Biochemist: Which surface does this antibody Fv cover on its target, a DNA-binding protein from Pseudomonas?

The target sequence is: MPQEKIDLLRLQKPIRDEMNDLLRALNAASTREDIEAERAIQIESIQALQNTKRLRPADAEALFIIFDDAAEAKLENLP

The starting Fv is: VH: EVQLVESGGGLVQPGGSLRLSCAASGFTLLITGMNWVRQAPGKGLEWVGEILILDDYYTTHYAESVKGRFTISRDDSKNSLYLQMNSLKTEDTAVYYCARELLEEDEDGTEYLTLDPWGQGTTVTVSS VL: DIVMTQTPLSLSVTPGQPASISCKSSQSLSKDNYGTGINWVLQKPGQSPQRLIYETSNRYSGVPDRFSGSGSGTDFTLKISRVEAEDVGVYYCMQFLLSITFGQGTKLEIK

Folding the sequences together gives this model.
Amino acid sequence: MPQEKIDLLRLQKPIRDEMNDLLRALNAASTREDIEAERAIQIESIQALQNTKRLRPADAEALFIIFDDAAEAKLENLP
Amino acid sequence: EVQLVESGGGLVQPGGSLRLSCAASGFTLLITGMNWVRQAPGKGLEWVGEILILDDYYTTHYAESVKGRFTISRDDSKNSLYLQMNSLKTEDTAVYYCARELLEEDEDGTEYLTLDPWGQGTTVTVSS
Amino acid sequence: DIVMTQTPLSLSVTPGQPASISCKSSQSLSKDNYGTGINWVLQKPGQSPQRLIYETSNRYSGVPDRFSGSGSGTDFTLKISRVEAEDVGVYYCMQFLLSITFGQGTKLEIK
């Protein structure tokens, strides 16, 4: 589960809180358009932390995978 | 008991290859961060690289001094990690440790990162 | 990468006397809501490193009260109020903000 994977990462609390907000927004999305919009926000947010040297490369890669898998699972379960 | 045991060290010529193992017991390598740290004779600790295991996949990152030559991987069936070292140089001579990285919380609610446990180390000698 | 610089690199202390070790990081380890303290580890002769201090100033369980840590930003200090023979070894500071890096180590000896 994406929340469980985020909880077990070695993220500082401010970063973990930002990731939890991103996941909450994805979970609230109900259309393809809204899910794809959240996906774009996730990529942009993680890249910003990486580019400002606040996120270790291995953690950034892990987060990209976690959120991509979560978004794909939501898209597959759309009616 | 949580324990890490390194093995596979030895004598190798420059340009050669060697694979180190890190066997974990007392916990499973399902969702965990692991680091390789080395110590050249008479020198300080140097971080080599990390693996972040995310159940069915993992991510890795390496120190610039070893990038492209060293690869960290896992073997789920043996609850173990490997450090594949290629194109070895005399500068790679060191004791190699594996260590588990954790985010812990104390009684006052302070969260902190730590390396625990460390293995006992395995010695790699790269010499003509 | 964040460079951690320790001074002194070697320290020779009469038993019962204090010791102080400085660690400086090449960039601030605390930025508003993003940051972490440092850890201190001790490597006794012939042993793997062992945990001493987490988050700048907190002792791990079993670490004697004579060890104390302080600092913020780029400047950190480990103090031993009264050095004992069992304190011999090499002390390293380290950071987890980015890829882990260690100070060069400070060798503590008894004179």
């Amino acid at each position: 589960m994406p929340q469980e994977k985020i909880d077990l990462l070695r993220l500082q609390k401010p970063i973990r809180d930002e990731m939890n907000d991103l996941l909450r927004a994805l979970n609230a999305a109900s259309t393809r358009e809204d899910i794809e919009a959240e996906r774009a926000i996730q990529i942009e947010s993680i890249q910003a932390l990486q580019n400002t040297k606040r996120l270790r490369p291995a953690d950034a890669e892990a987060l990209f995978i976690i959120f991509d898998d979560a978004a794909e699972a939501k898209l597959e379960n759309l009616p | 008991e949580v324990q890490l045991v390194e093995s596979g060290g030895g004598l190798v010529q420059p340009g050669g290859s060697l694979r180190l193992s890190c066997a974990a017991s007392g916990f499973t390598l399902l969702i965990t961060g692991m680091n390789w740290v080395r110590q050249a004779p008479g020198k300080g600790l140097e971080w080599v690289g990390e693996i972040l295991i995310l159940d069915d996949y993992y991510t890795t990152h390496y120190a610039e001094s070893v990038k492209g030559r060293f690869t960290i991987s896992r073997d789920d069936s043996k609850n173990s990690l490997y450090l594949q070292m290629n194109s070895l140089k005399t500068e790679d001579t060191a004791v190699y440790y594996c260590a588990r990285e954790l985010l812990e919380e104390d009684e006052d609610g302070t969260e902190y990162l730590t390396l625990d446990p460390w293995g006992q180390g395995t010695t790699v000698t790269v010499s003509s | 990468d964040i460079v951690m610089t320790q001074t002194p690199l070697s320290l020779s202390v009469t038993p019962g006397q204090p010791a102080s070790i400085s660690c400086k990081s090449s960039q601030s380890l605390s930025k508003d809501n993003y940051g972490t303290g440092i850890n201190w580890v001790l490597q006794k002769p012939g042993q793997s490193p062992q945990r001493l201090i987490y988050e700048t100033s907190n002792r791990y369980s079993g670490v004697p009260d004579r060890f104390s840590g302080s600092g913020s930003g780029t400047d950190f200090t480990l103090k031993i109020s009264r050095v004992e023979a069992e304190d011999v070894g090499v002390y390293y500071c380290m950071q987890f903000l980015l890829s882990i890096t260690f100070g060069q180590g400070t060798k503590l000896e008894i004179k």

Structural biologist: It covers several helical stretches and two loops carrying Arg10, Lys53, Arg54 and Arg56. I mark antibody residues HC or LC for heavy or light chain, numbered sequentially along each; unmarked residues are the target's. All structures and binding changes here come from computation, not measurement.

Biochemist: Is the binder improved by HC L52T, L54V and Y57L?

Structural biologist: It appears not; predicted binding is about level, so we keep the start. In CDR-H2, the shorter side chains at HC 52 and 54 give up packing against Leu9, Asp59 and Ala62, while HC Leu57 still meets Ile65. The contacts don't explain why this costs so little.

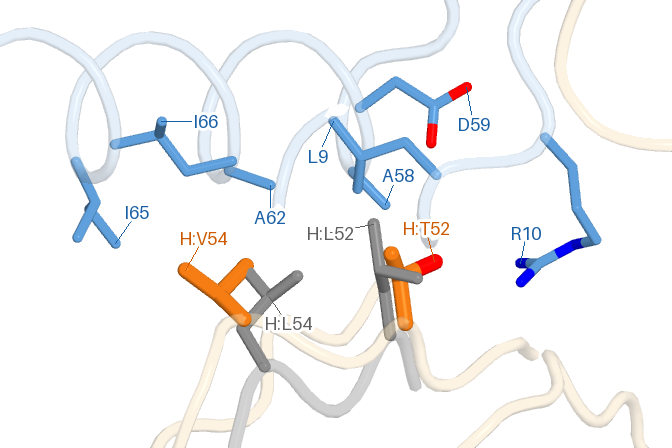
HC L52T and L54V near Leu9, Asp59 and Ala62, with old side chains gray, new ones orange and target residues blue. Here and below, any dashes link polar atoms that lie close in one sampled model; only those that persist from model to model count as bonds in the text.

Biochemist: Rank HC L54V with LC F96E and S99W against the start: which binds more strongly?

Structural biologist: The start, by a wide predicted margin. HC Val54 trades Leu9 and Ala62 for Lys5 and Ile66. Both CDR-L3 positions formerly grazed Arg56; now LC Glu96 forms a salt bridge with it and LC Trp99 rests on Pro57. Those gains leave the drop unexplained.

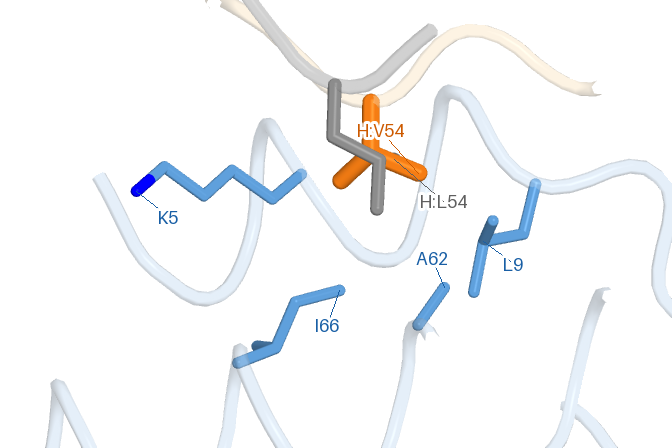
HC L54V with Lys5, Leu9, Ala62 and Ile66.

Biochemist: Does HC L54W make it a weaker binder?

Structural biologist: Yes, weaker in the prediction. Tryptophan keeps Leu9 and Ala62 and adds Lys5, Leu8, Ile65 and Ile66, but HC Glu50 loses its salt bridge to Arg10. The bulky ring may unsettle its neighbors.

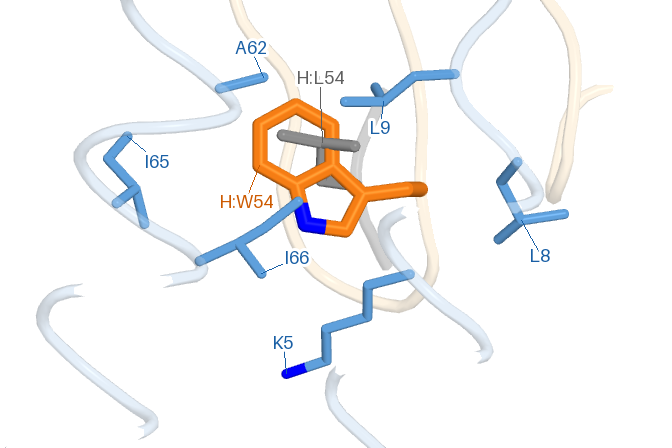
HC L54W among Lys5, Leu8, Leu9, Ala62, Ile65 and Ile66.

Biochemist: Is binding impaired by LC T36Y?

Structural biologist: Not at all; it's predicted to be enhanced, making this the best design so far. Threonine hardly reaches Gln12 from CDR-L1, whereas the longer tyrosine lies against it. Arg56 also gains a salt bridge from HC Glu50 and a backbone hydrogen bond with LC Phe96, which may contribute.

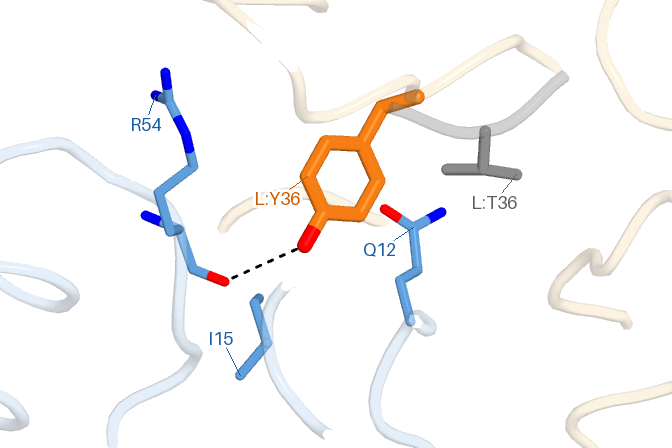
LC T36Y beside Gln12, Ile15 and Arg54.

Biochemist: True or false: adding HC L103V with LC G35R and Y36R weakens binding.

Structural biologist: True, it's computed to weaken. In CDR-H3, valine loses most of leucine's contact with Arg10. Both LC positions still engage Gln12, and LC Arg36 hydrogen-bonds to Arg10's backbone, but extra positive charge may suit this basic loop poorly.

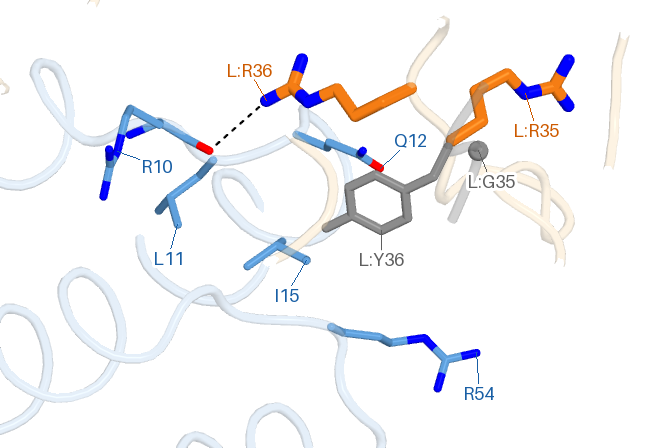
LC Y36R and G35R near Arg10, Gln12 and Arg54.

Biochemist: Is it correct that the candidate with HC N35D and T59R outperforms the best design so far?

Structural biologist: No, it's predicted to underperform badly. HC Arg59 pairs with Glu61 but gives up threonine's hydrogen bond to the Ala58 backbone and its fit against Ala58 and Ala62. HC 35 has no stable target contact either way, though a charge there might disturb the antibody itself.

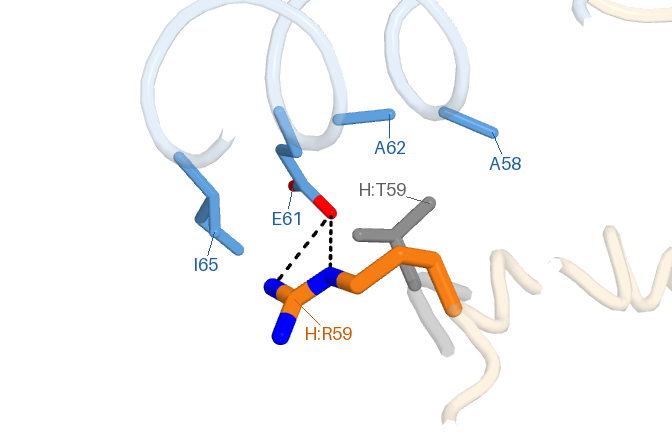
HC T59R with Ala58, Glu61, Ala62 and Ile65.

Biochemist: Is the binder improved by HC Y57R with LC F96N?

Structural biologist: It appears so from the prediction, and both edits carry forward. HC 57 exchanges packing on Ile65 for a salt bridge with Asp69, plausibly a good charge match. LC 96 keeps its backbone hydrogen bond to Arg56, and LC Leu98 gains one. I can't credit either edit alone.

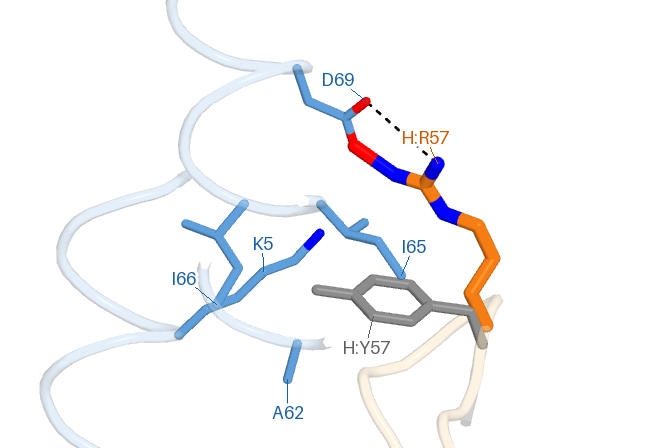
HC Y57R near Ile65 and Asp69.

Biochemist: Rank HC L103Q plus LC L98D against that design.

Structural biologist: The best design so far is expected to bind far more strongly. HC Gln103 still lies against Arg10, but LC Asp98 loses leucine's contact with Lys53 and the backbone bond to Arg56. Despite its basic surroundings, it finds no salt bridge.

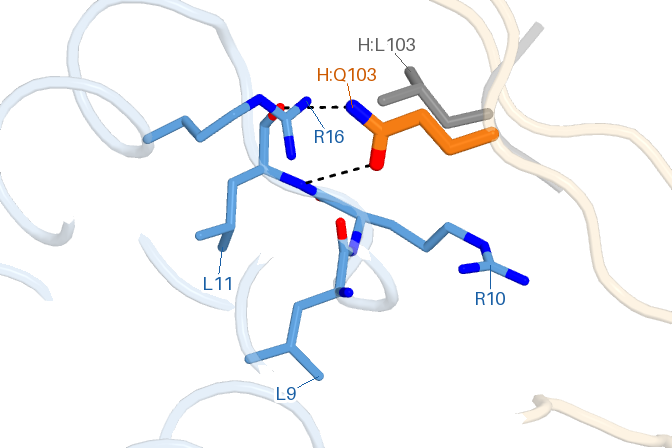
HC L103Q beside Leu9, Arg10 and Leu11.

Biochemist: Do HC L113W, LC G35H and LC L98D together make a weaker binder?

Structural biologist: Yes, weaker as modelled. HC Trp113 meets Arg10 as leucine did, LC His35 loses glycine's backbone hydrogen bond to Gln12, and LC Asp98 again gives up Lys53 and the bond to Arg56. The lost backbone bonds may be the cost.

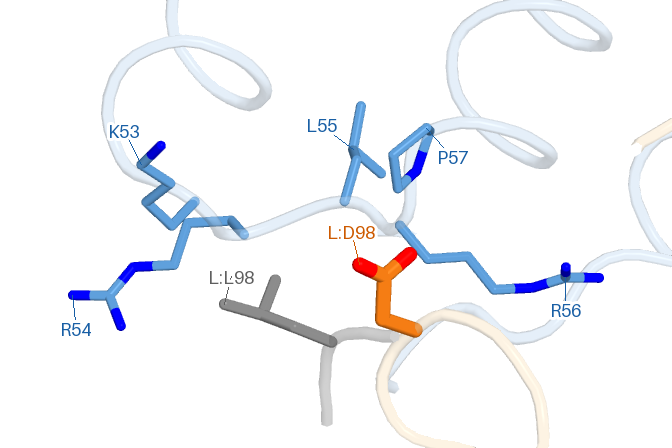
LC L98D near Lys53, Arg56 and Pro57.

Biochemist: Is binding impaired by HC R57K with LC L98D?

Structural biologist: Yes, severely, the prediction says. Lysine preserves the Asp69 salt bridge and adds packing on Ile65, while LC Asp98 merely brushes Pro57. I suspect the loss of LC Leu98, though that edit isn't isolated.

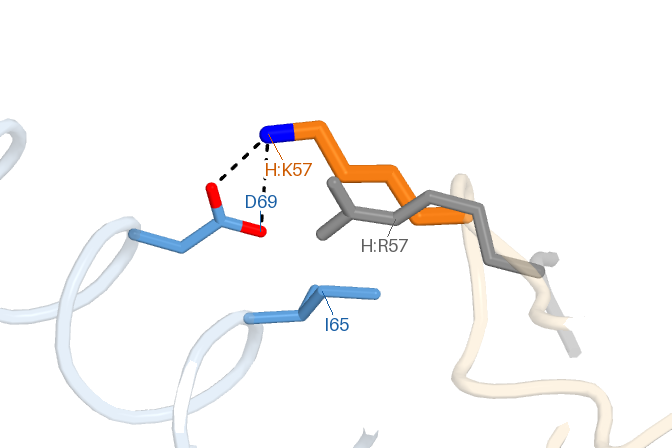
HC R57K with Ile65 and Asp69.

Biochemist: True or false: HC L103W makes the binder weaker.

Structural biologist: True, predicted binding falls. Tryptophan keeps Arg10 and reaches Leu9, but HC Leu52 loses its own contact with Leu9. A larger side chain seems to rearrange the packing here without improving it.

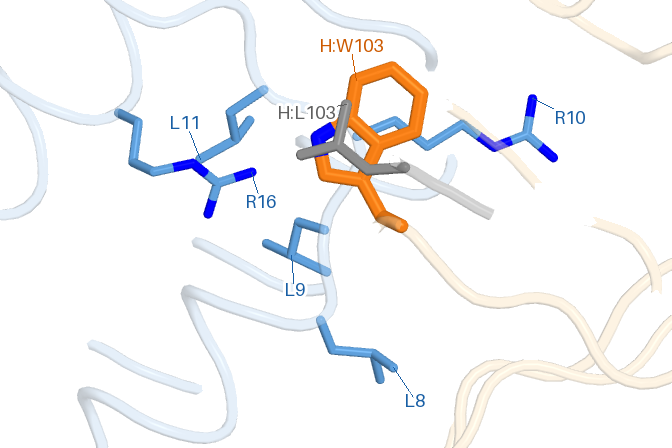
HC L103W beside Leu9 and Arg10.

Biochemist: Is it correct that HC G33R with E111A outperforms the best design so far?

Structural biologist: No, computed binding is far worse. Where glycine only grazed Arg10, HC Arg33 bonds to Leu8's backbone but brings positive charge close to Arg10 and Arg56. The antibody shifts on the target, perhaps through repulsion, and HC Glu50 loses Arg56. HC Ala111 also gives up the Arg16 salt bridge.

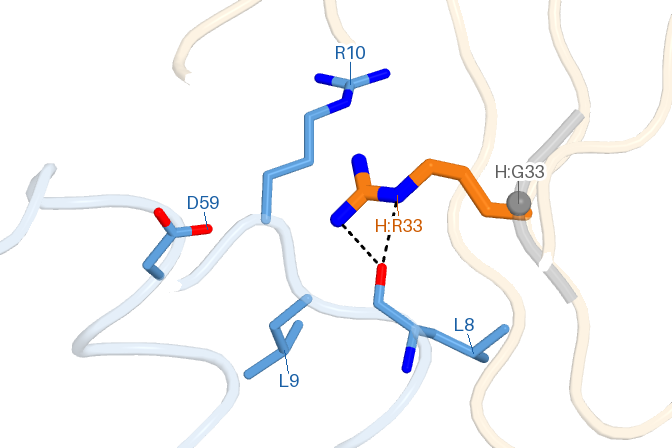
HC G33R near Leu8, Arg10 and Asp59, with the old binder laid onto the new pose.

Biochemist: Is the binder improved by HC D55Q with LC K31E?

Structural biologist: It appears not; predicted binding worsens sharply. HC 55 skims Lys5 before and after, and LC 31 moves from the fringe of Thr52 and Lys53 to that of Arg54. Such faint contacts don't account for it.

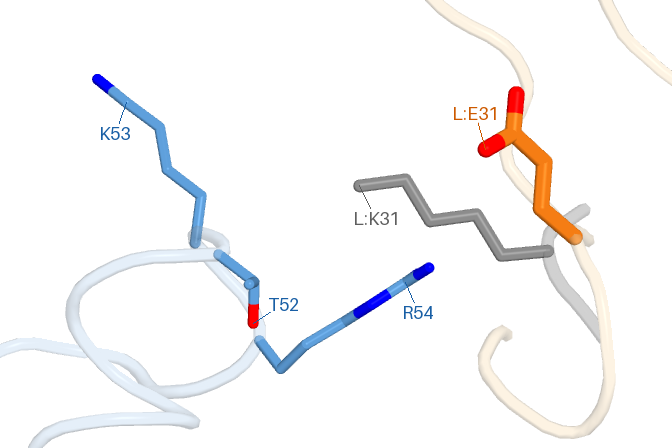
LC K31E near Thr52, Lys53 and Arg54.

Biochemist: Which binds more strongly, the candidate with HC E111D and LC L98N, or the best design so far?

Structural biologist: The latter, by a large computed margin. The shorter HC Asp111 no longer bridges to Arg16. LC Asn98 loses the Lys53 packing and Arg56 bond, as aspartate did, so the trouble there may go beyond charge.

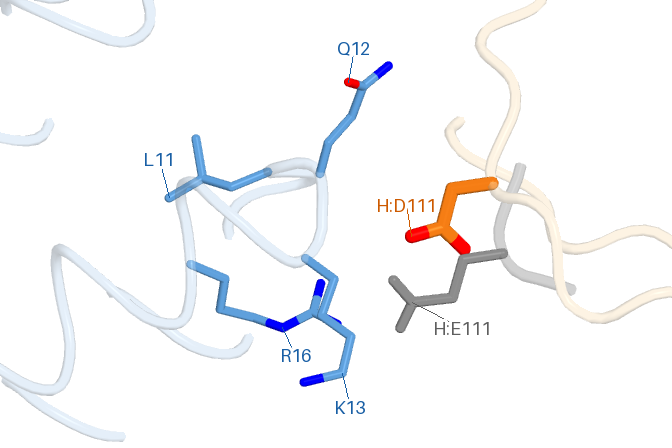
HC E111D with Gln12, Lys13 and Arg16.

Biochemist: Does HC L103Q alone make a weaker binder?

Structural biologist: Yes, it's predicted to. Glutamine keeps Arg10 and even hydrogen-bonds to Leu11's backbone, but leucine probably suits the arginine's hydrocarbon stem better. The drop is larger when LC L98D accompanies it, suggesting that edit does its own harm.

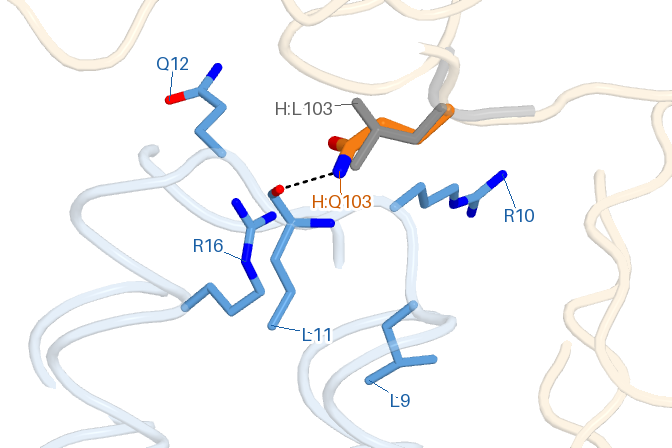
HC L103Q near Arg10, Leu11 and Gln12.

Biochemist: Is binding impaired by HC G33V with LC N33D and N96Y?

Structural biologist: No, modelled binding is enhanced, and all three carry forward. HC Val33 reaches Leu8, a nonpolar contact glycine lacked. LC Asp33 trades packing on Pro14 for a salt bridge with Arg54. LC Tyr96 moves its backbone hydrogen bond from Arg56 to Arg10 and packs there too. Any of them could contribute.

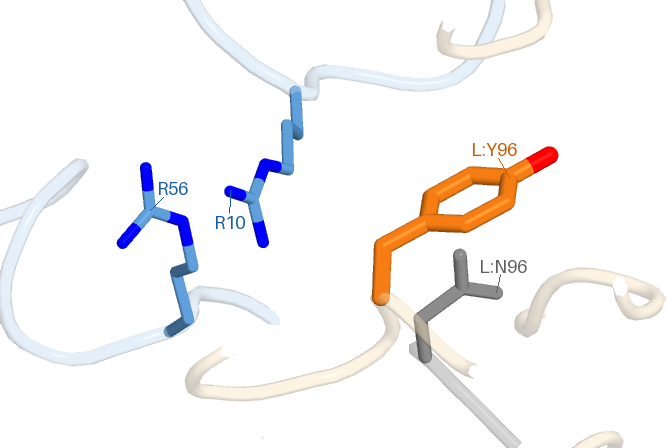
LC N96Y with Arg10 and Arg56.

Biochemist: True or false: HC I31Y with E50R weakens that design.

Structural biologist: True, predicted binding becomes much weaker. HC Glu50 bridges Arg10 and Arg56; arginine loses both and, although it pairs with Asp59, sits close to Arg56's like charge. That reversal is the likelier cause, but HC Tyr31 also loses Glu4 while keeping Lys5 and Leu8.

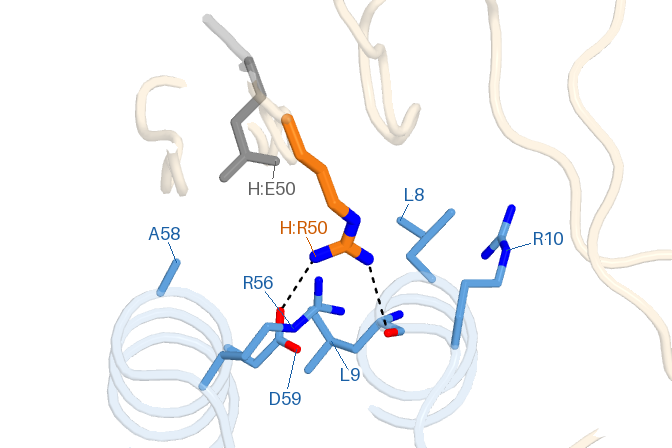
HC E50R among Arg10, Arg56 and Asp59.

Biochemist: Is it correct that HC E111G with LC Y34A outperforms the best design so far?

Structural biologist: No, they're predicted to be on par, so neither edit is kept. The Arg16 salt bridge goes, as does tyrosine's packing on Gln12, Ile15 and Arg54. A backbone hydrogen bond between LC Ala34 and Gln12, with new packing elsewhere on Ile65 and Leu9, may compensate.

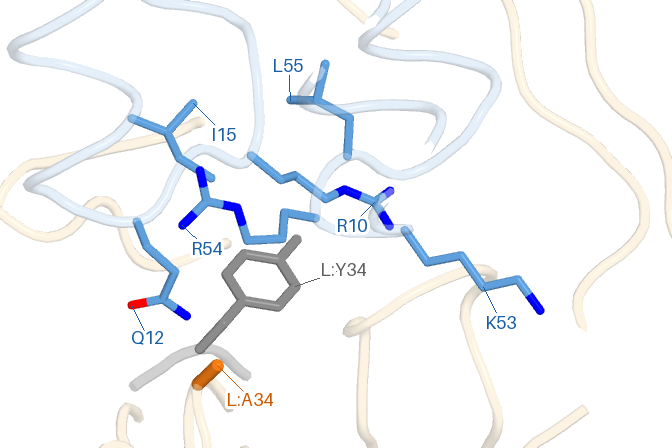
LC Y34A beside Gln12, Ile15 and Arg54.

Biochemist: Which design is best overall?

Structural biologist: The one carrying HC G33V and Y57R with LC N33D, T36Y and F96Y, predicted to bind far better than the start.

Its sequence is: VH: EVQLVESGGGLVQPGGSLRLSCAASGFTLLITVMNWVRQAPGKGLEWVGEILILDDRYTTHYAESVKGRFTISRDDSKNSLYLQMNSLKTEDTAVYYCARELLEEDEDGTEYLTLDPWGQGTTVTVSS VL: DIVMTQTPLSLSVTPGQPASISCKSSQSLSKDDYGYGINWVLQKPGQSPQRLIYETSNRYSGVPDRFSGSGSGTDFTLKISRVEAEDVGVYYCMQYLLSITFGQGTKLEIK

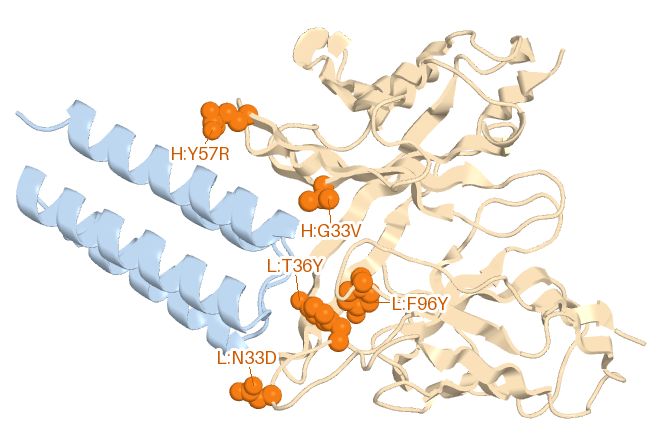
The final complex, with the target pale blue, the binder pale orange and side chains that differ from the start as orange spheres.

Biochemist: So what does this target want from a binder?

Structural biologist: The predictions favor surrounding Arg10 with acids, HC Glu50 and Glu101, and with leucines and aromatic rings, HC Leu103 and Leu113 plus LC Tyr36 and Tyr96. They favor complementary charges nearby: HC Glu50 also serves Arg56, LC Asp33 faces Arg54, and HC Arg57 faces Asp69. Modest nonpolar side chains at HC 31, 33 and 54 cover the helices, and LC Leu98 lies against Arg56. Several of these arrive together, so their separate worth is uncertain, while HC Glu111 and LC Tyr34 look replaceable, at least jointly.

The predictions argue against arginine at HC 33 or 50, beside the target's own arginines, against tryptophan at HC 54 or 103, and against polar replacements for HC Leu103 or LC Leu98. An added contact seems to be worth little if it disturbs the fit around Arg10 and Arg56.